The binder covers a surface near the C-terminal end of its target, made up of an exposed β-strand and the loop that follows it. The target is the S-adenosylmethionine decarboxylase proenzyme of Candidatus Bathyarchaeota archaeon, or possibly one domain of it.

Target sequence: MRLGIHIVADLLLCQGDALKDDALIEKTLKKAAEEAGLQVIGVTTHRFEPYGVSSVLLIKESHISVHTWPEYGFAALDIFVCGGDPAKALKVIEEAFKPKQTTVIKIERGVDIEGRASA

Starting minibinder, 73 residues: GPGIVEFFIDVELEKLNLRGEPVTIRVDIHVRLEDPSRKALVKRQRIAWVRAYARAQRAEIVSMRIYDAADLQ

Backbone model:
Amino acid sequence: MRLGIHIVADLLLCQGDALKDDALIEKTLKKAAEEAGLQVIGVTTHRFEPYGVSSVLLIKESHISVHTWPEYGFAALDIFVCGGDPAKALKVIEEAFKPKQTTVIKIERGVDIEGRASA
Amino acid sequence: GPGIVEFFIDVELEKLNLRGEPVTIRVDIHVRLEDPSRKALVKRQRIAWVRAYARAQRAEIVSMRIYDAADLQ
Repeated sequence: MRLGIHIVADLLLCQGDALKDDALIEKTLKKAAEEAGLQVIGVTTHRFEPYGVSSVLLIKESHISVHTWPEYGFAALDIFVCGGDPAKALKVIEEAFKPKQTTVIKIERGVDIEGRASA
Repeated sequence: GPGIVEFFIDVELEKLNLRGEPVTIRVDIHVRLEDPSRKALVKRQRIAWVRAYARAQRAEIVSMRIYDAADLQ
């Protein structure tokens, strides 16, 4: 039994100026959720000095978040879902940020709890 | 494609649940690089990460498969 899937992704050497654009980043996360069939509940986005952005999208089943370091071309990405396959959300984000290197780690969550929730 | 390298590391960890029963945790890693010269370094870094994660989970690595995208054909 598995309660969730957690994708932890590092996007390196991102091309262009997307990582400092807080409005574009927020729009990208919303699009990623829509493409993955995930219901968006809310979003919080914050721009730091000089350019870094943090954006956290709350979805019905958990969250999608990104933290950027534009000066390094780096984005740290989390996608947590309780069901389905978040690969479509990841693809949308990769297309927007255009990283030259990605490391994607997919981790099963909630496998070490007691018992089953269903009959 | 030319200049793109992909590899995968599929891991099964084993640990005890709250009742002391063995359970398996899957951890799957996919790396895509547009610079093939970095493949060996990044692979070493991800293998080291898997070992550190297993320690943090107090889990044993019971399986680790490392393969390239070409091996899926």

The binder's second strand pairs with the target's strand through backbone hydrogen bonds to Thr102, Val104, Lys106 and Glu108. Side chains from that binder strand and from the first helix cover target Thr103, Ile105 and Ile107, while the hairpin joining the binder's first two strands meets the target's loop at Val111, Asp112 and Glu114.

Every structure here is predicted, and every effect on binding is computed rather than measured. Each mutant is built from and compared with the reference, the best design up to that point.

What do Ile25Val and Arg26Lys do in the binder's second strand? Together they are predicted to boost binding, and the mutant becomes the reference. Val25 still rests against target Val111, Lys26 keeps the backbone hydrogen bonds to target Glu108, and binder Val23 now reaches Val111 too. Smaller side chains of the same character may let the strand settle more closely, though neither edit can be credited alone.

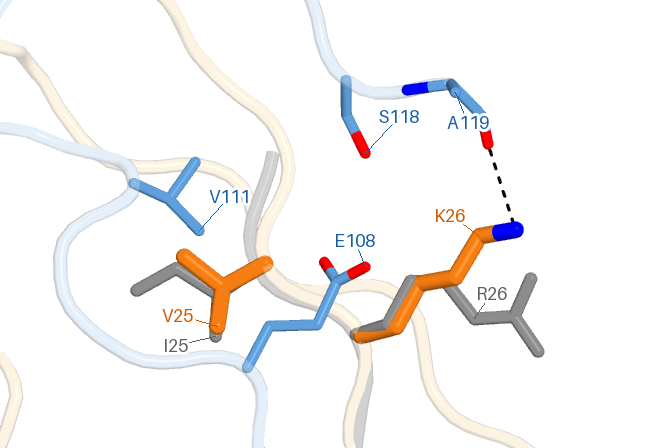
Ile25Val and Arg26Lys near target Glu108 and Val111, with old side chains in gray, new ones in orange and target residues in blue. Here and below, any dashes link polar atoms that lie close in one sampled model; the discussion ignores those that don't recur across predictions.

How does Arg38Leu, in the first helix, fare? Predicted binding is about the same, so the reference stays. Leucine cannot make arginine's hydrogen bond to target Gln101 and only grazes that residue, while binder Val23 loses contact with target Asp112. The hydrogen bond seems to contribute little.

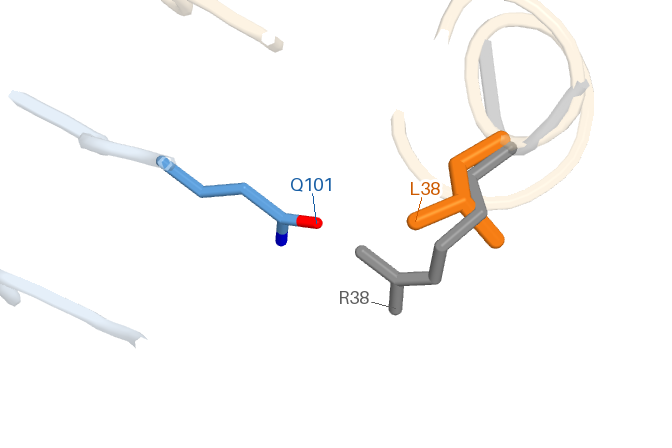
Arg38Leu beside target Gln101.

What follows from Val23Glu and Glu34Gln, at opposite ends of the second strand? The pair is predicted to diminish binding and is dropped. Glu23 gives up valine's packing against target Val111 and brings a negative charge close to target Asp112. Gln34 keeps the contacts with target Lys100, and binder Arg32 gains a salt bridge to target Glu94, so repulsion at position 23 is the likelier cause.

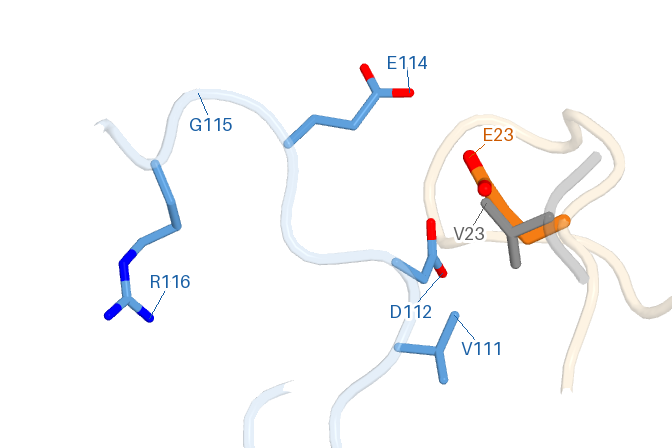
Val23Glu with target Val111, Asp112 and Glu114.

What about Glu34Ala, in the loop after that strand, with Arg46Asn in the first helix? These edits are predicted to boost binding, and both are carried forward. Ala34 still touches target Lys100 but loses its backbone hydrogen bond, and Asn46, like the arginine, only brushes target Thr103. Binder Arg32 gains a salt bridge to target Glu94 as binder Arg38 lets go of Gln101. This mix of gains and losses offers no clear explanation.

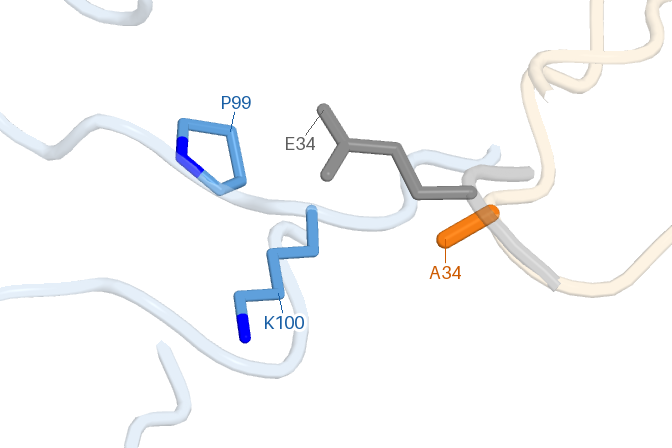
Glu34Ala next to target Pro99 and Lys100.

What is the effect of Asp68Tyr in the third strand? On its own it is predicted to boost binding, and it joins the reference. Neither side chain has a lasting contact with the target, so any benefit is presumably indirect. Tyrosine generally suits β-strands better than aspartate does and may steady the binder's fold.

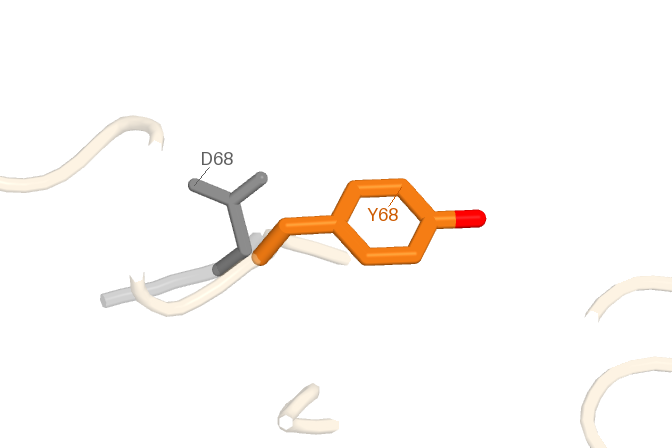
Asp68Tyr, with no target residue near enough to draw.

How does the design respond to Leu18Ile in the hairpin loop and Arg32Thr in the second strand? The prediction is sharply diminished binding, and neither edit is kept. Leu18 makes backbone hydrogen bonds with target Asp112 and Glu114 and lies against Ile113, Gly115 and Arg116. Isoleucine retains only the Asp112 bond and the Ile113 contact, perhaps because branching near the backbone reshapes the loop. Thr32 still pairs with target Thr102, but losing the arginine may also matter.

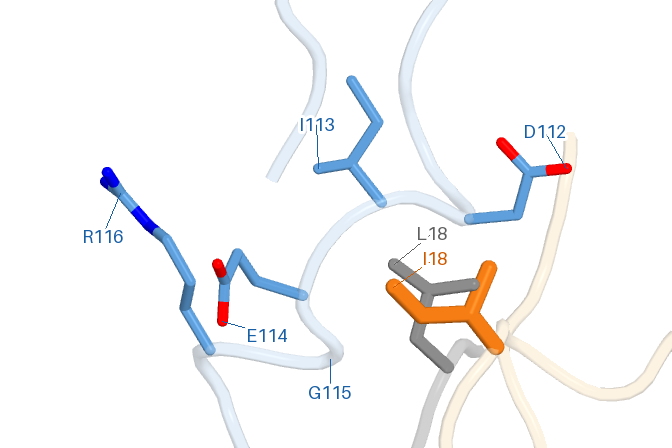
Leu18Ile alongside the target stretch from Asp112 to Arg116.

And if Leu18Ala is combined with Lys26Pro? This mutant is predicted to diminish binding and is set aside. Ala18 keeps only a faint contact with target Asp112. Proline, which has no amide hydrogen to donate, still touches target Glu108 but loses the hydrogen bonds to it. Binder Val23 and Val27 also come away from target Val111 and Ile107, suggesting that this end of the interface loosens.

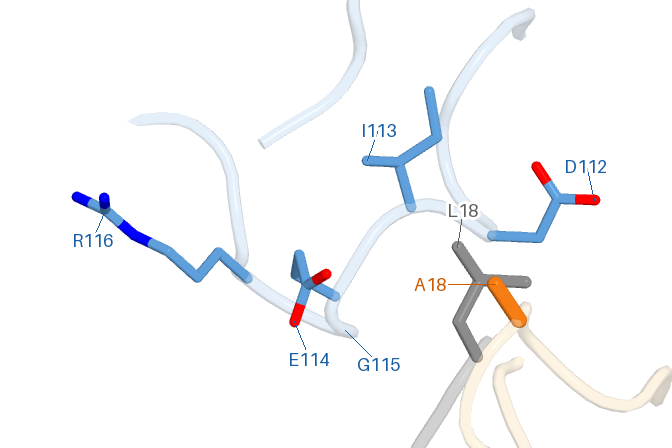
Leu18Ala with target residues Asp112 through Arg116.

What happens with Ile29Ala and Val31Ile, neighbours on one face of the second strand? They are predicted to diminish binding greatly, so the reference holds. Ile29 sits against target Ile105, which alanine hardly reaches, whereas Ile31 makes fuller contact with target Thr103 than valine does. Lost hydrophobic packing at position 29 is a plausible cause, although extra bulk at 31 could contribute.

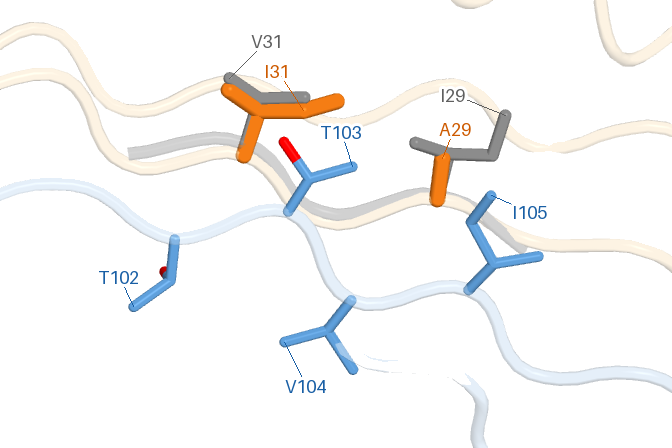
Ile29Ala and Val31Ile opposite target Thr102 through Ile105.

How do Leu18Tyr and the helix edit Trp49Phe compare with the reference? Binding is predicted to diminish, and both are discarded. Tyr18 holds on to target Asp112, Ile113 and Arg116 but loses the backbone bond with Glu114 and the contact with Gly115. Binder Lys15 and Val23 also leave Asp112. Phe49 still meets target Ile105, so the visible losses point to the loop, though the smaller ring may play a part.

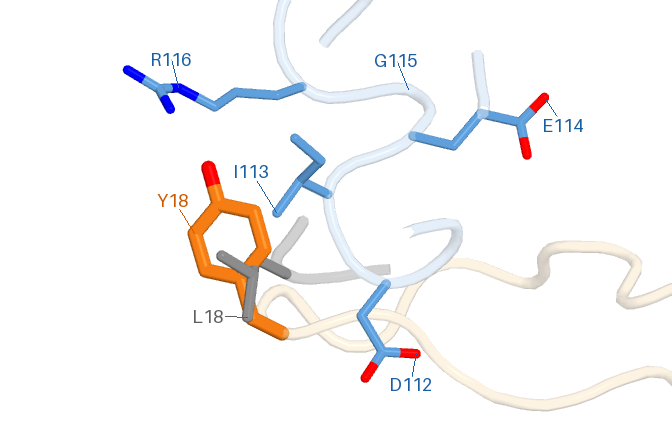
Leu18Tyr near target Asp112, Ile113, Glu114 and Arg116.

What comes of Val31Leu with Ala34Gln? The edits are predicted to diminish binding severely and are not retained. In the reference, Val31 lightly touches target Thr102 and Thr103, and the backbone of Ala34 hydrogen-bonds to target Gln101. The mutant cannot be placed reliably on the target, so there are no new contacts from which to read a cause.

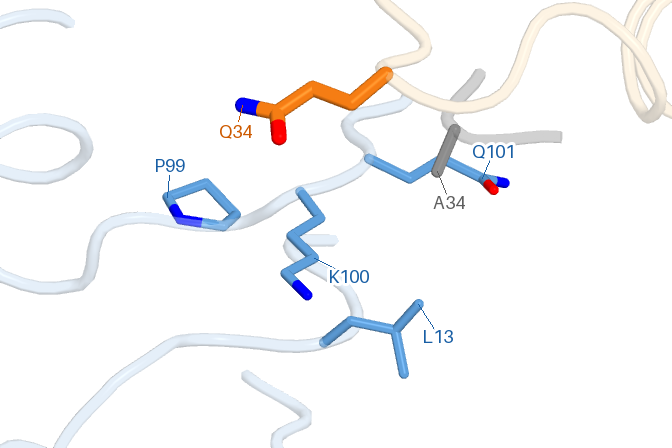
Ala34Gln with target Pro99, Lys100 and Gln101.

What if Arg19Ala and Val23Arg move a positive charge along the hairpin? Modelled binding is essentially unchanged, as is the reference. Ala19 loses the contact with target Gly115, while Arg23 stays against target Val111 and forms a salt bridge with Glu114. Binder Asn17 gains a hydrogen bond to the Glu114 backbone, and Leu18 replaces Lys15 in packing against target Asp112. The acidic loop seems to accept the arginine, with gains and losses roughly cancelling.

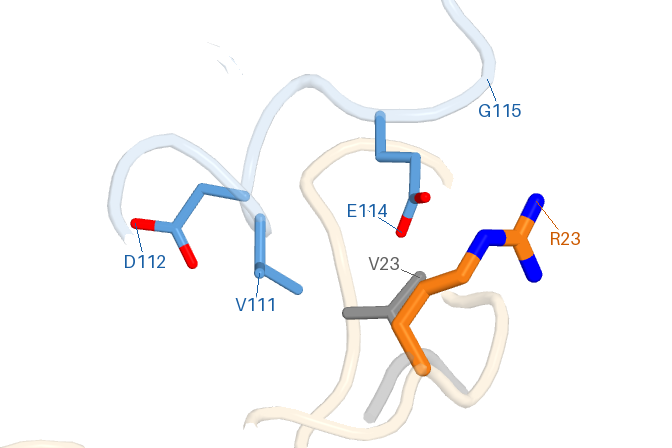
Val23Arg beside target Val111, Asp112 and Glu114.

Where do Val31Ser and Ala34Glu lead? They are predicted to boost binding, giving a new reference with glutamate back at position 34. Ser31 turns a marginal contact into a hydrogen bond with target Thr103, whose hydroxyl is a natural partner for a small polar side chain. Glu34 restores the backbone bond with target Lys100. Binder Arg38 bonds to target Gln101 again and Arg19 meets target Glu114, although Lys15 leaves Asp112. Either edit, or both, could be responsible.

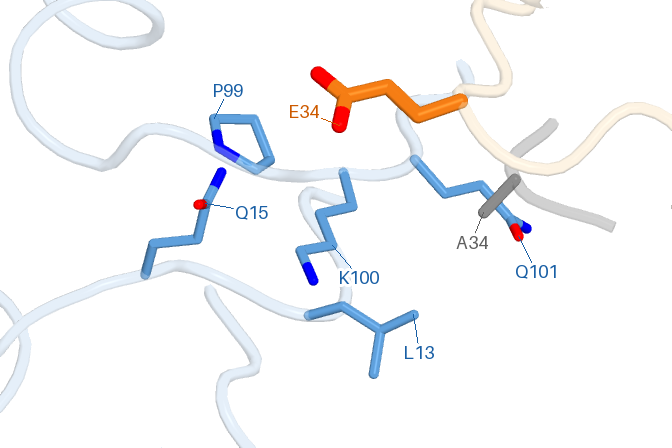
Ala34Glu near target Pro99, Lys100 and Gln101.

What do Glu21Gln and Ile29Met do in the second strand? The computed result is diminished binding, so neither goes forward. Position 21 only skims the target's loop in either form, and Met29 still contacts target Ile105. Binder Arg19 loses target Glu114 while Lys15 regains Asp112. The contacts say little, but flexible methionine may support the strand less well than β-branched isoleucine.

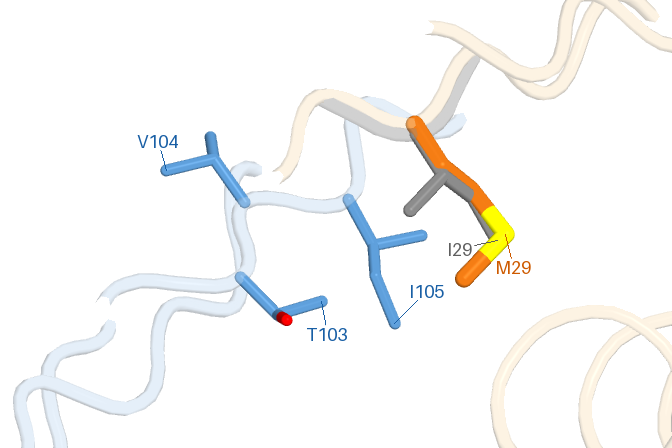
Ile29Met across from target Thr103, Val104 and Ile105.

How do Asn17Thr in the first strand and Thr24Met in the second fare? They are predicted to diminish binding, leaving the reference in place. Asn17 hydrogen-bonds to the backbone of target Asp112 and lies against Ile113, whereas threonine touches Asp112 and Gly115 without that bond. Position 24 remains at the fringe of the interface, so the missing hydrogen bond is the more apparent explanation.

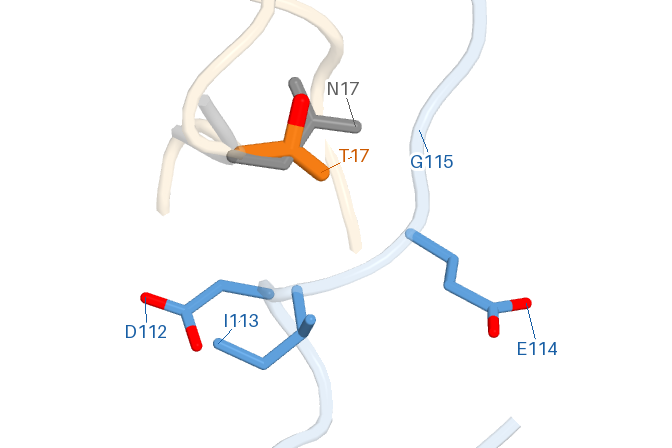
Asn17Thr with target Asp112 through Gly115.

What is the outcome of Asp28Leu in the second strand with Glu34Asp? Binding is predicted to diminish steeply, and the pair is rejected. Both positions keep their backbone bonds, to target Lys106 and Lys100 respectively. The losses lie elsewhere, as binder Arg19, Val27 and Ser31 part from target Glu114, Ile107 and Thr103. Such scattered changes suggest a shift in how the whole strand sits.

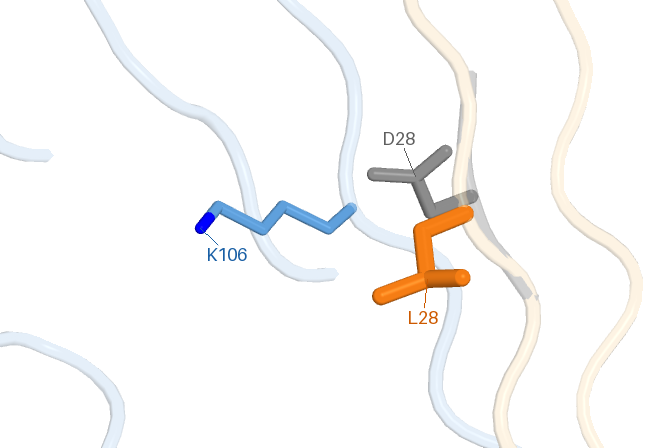
Asp28Leu next to target Lys106.

What about Leu41Glu and Ala52Ser in the first helix? Predicted binding stays about level, and the edits are not adopted. Neither position has a persistent target contact before or after, which probably explains why polar replacements are tolerated. Binder Arg38 loses its hydrogen bond to target Gln101, again at little apparent cost.

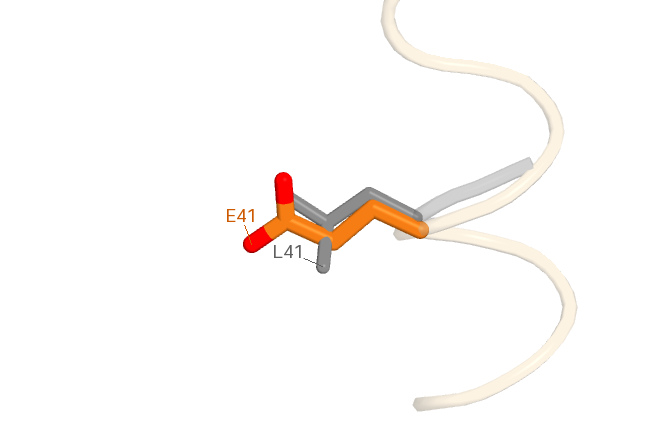
Leu41Glu, with no target residue within drawing distance.

How does Asn17Gln perform alongside His30Phe? This combination is predicted to diminish binding and is left behind. Glutamine has the same amide on a longer side chain, yet it loses the hydrogen bond to the backbone of target Asp112 and the packing against Ile113. Phe30 preserves the strand pairing with target Val104. As with threonine, the result suggests that asparagine's particular geometry suits position 17, though a cost from Phe30 cannot be excluded.

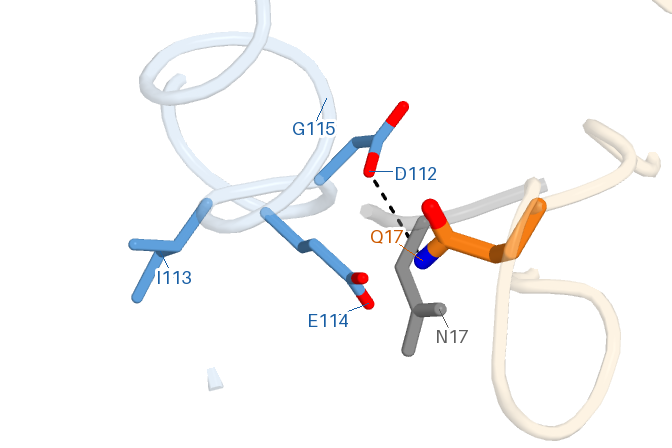
Asn17Gln beside target Asp112, Ile113, Glu114 and Gly115.

What does Val27Met do by itself in the second strand? It is predicted to leave binding much as it is, so the reference keeps valine. Both side chains lie against target Ile107, and binder Asp28 picks up a contact with target Lys106. There appears to be room here for a longer hydrophobic residue, but little to gain from it.

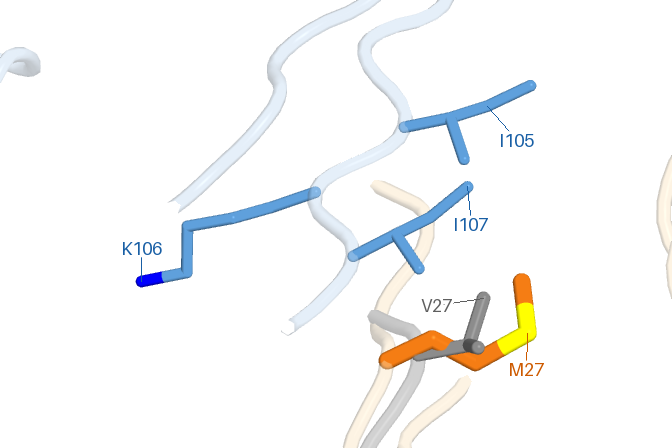
Val27Met with target Ile105, Lys106 and Ile107.

What results from Arg32Leu with Asn46Tyr? These edits are predicted to diminish binding drastically and are not taken up. In the reference, Arg32 pairs through its backbone with target Thr102, and Asn46 scarcely reaches target Thr103. The mutant has no trustworthy modelled position on the target, so the contacts cannot distinguish the lost charge from the added bulk.

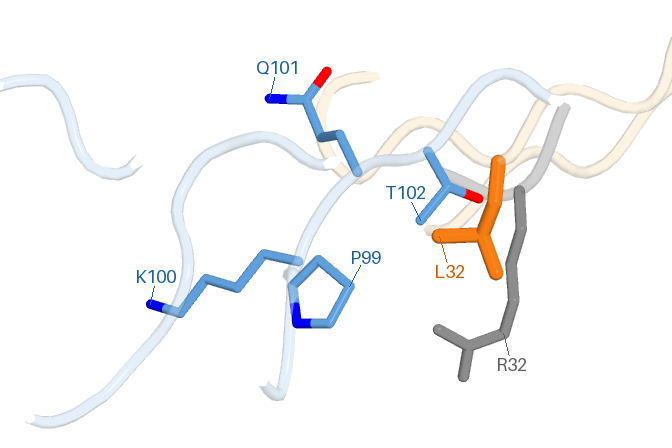
Arg32Leu near target Pro99 through Thr102.

The best design overall is the reference produced by Val31Ser and Ala34Glu. It differs from the start by Ile25Val, Arg26Lys, Val31Ser, Arg46Asn and Asp68Tyr, which together are predicted to boost binding greatly, and its interface is modelled with confidence.

Final sequence: GPGIVEFFIDVELEKLNLRGEPVTVKVDIHSRLEDPSRKALVKRQNIAWVRAYARAQRAEIVSMRIYYAADLQ

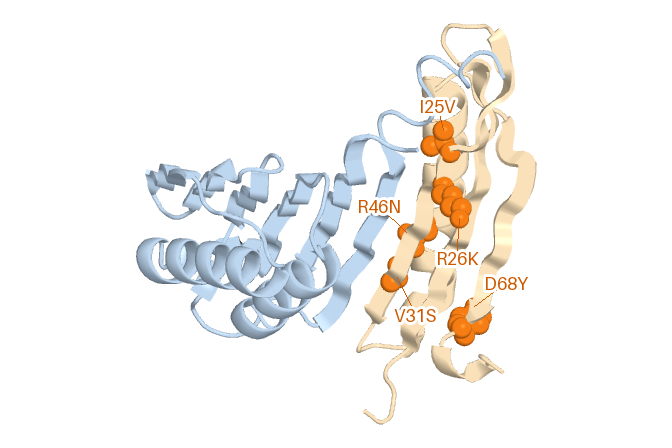
The whole final complex, with the target in pale blue, the binder in pale orange and side chains that differ from the start as orange spheres.

Against this target, the predictions favor unbroken backbone pairing from binder positions 26, 28, 30, 32 and 34 to target Glu108, Lys106, Val104, Thr102 and Lys100. Beside it, side chains should match what they face. Hydrophobic Val25, valine or methionine at 27, Ile29 and the aromatic Trp49 and Tyr53 cover target Val111, Ile107 and Ile105, while small, polar Ser31 meets target Thr103. At the target's loop, the favored binder residues are Asn17, for its hydrogen bond, and Leu18, for its packing and backbone contact. Away from the interface, tyrosine is preferred to aspartate at binder position 68.

The predictions disfavor an acid at binder position 23, proline in the pairing strand, alanine or methionine at 29, larger hydrophobic residues at 31, and the tested replacements of Asn17, Leu18, Asp28 and Arg32. Each of these cautions rests on paired edits, so it marks a likely liability without isolating one.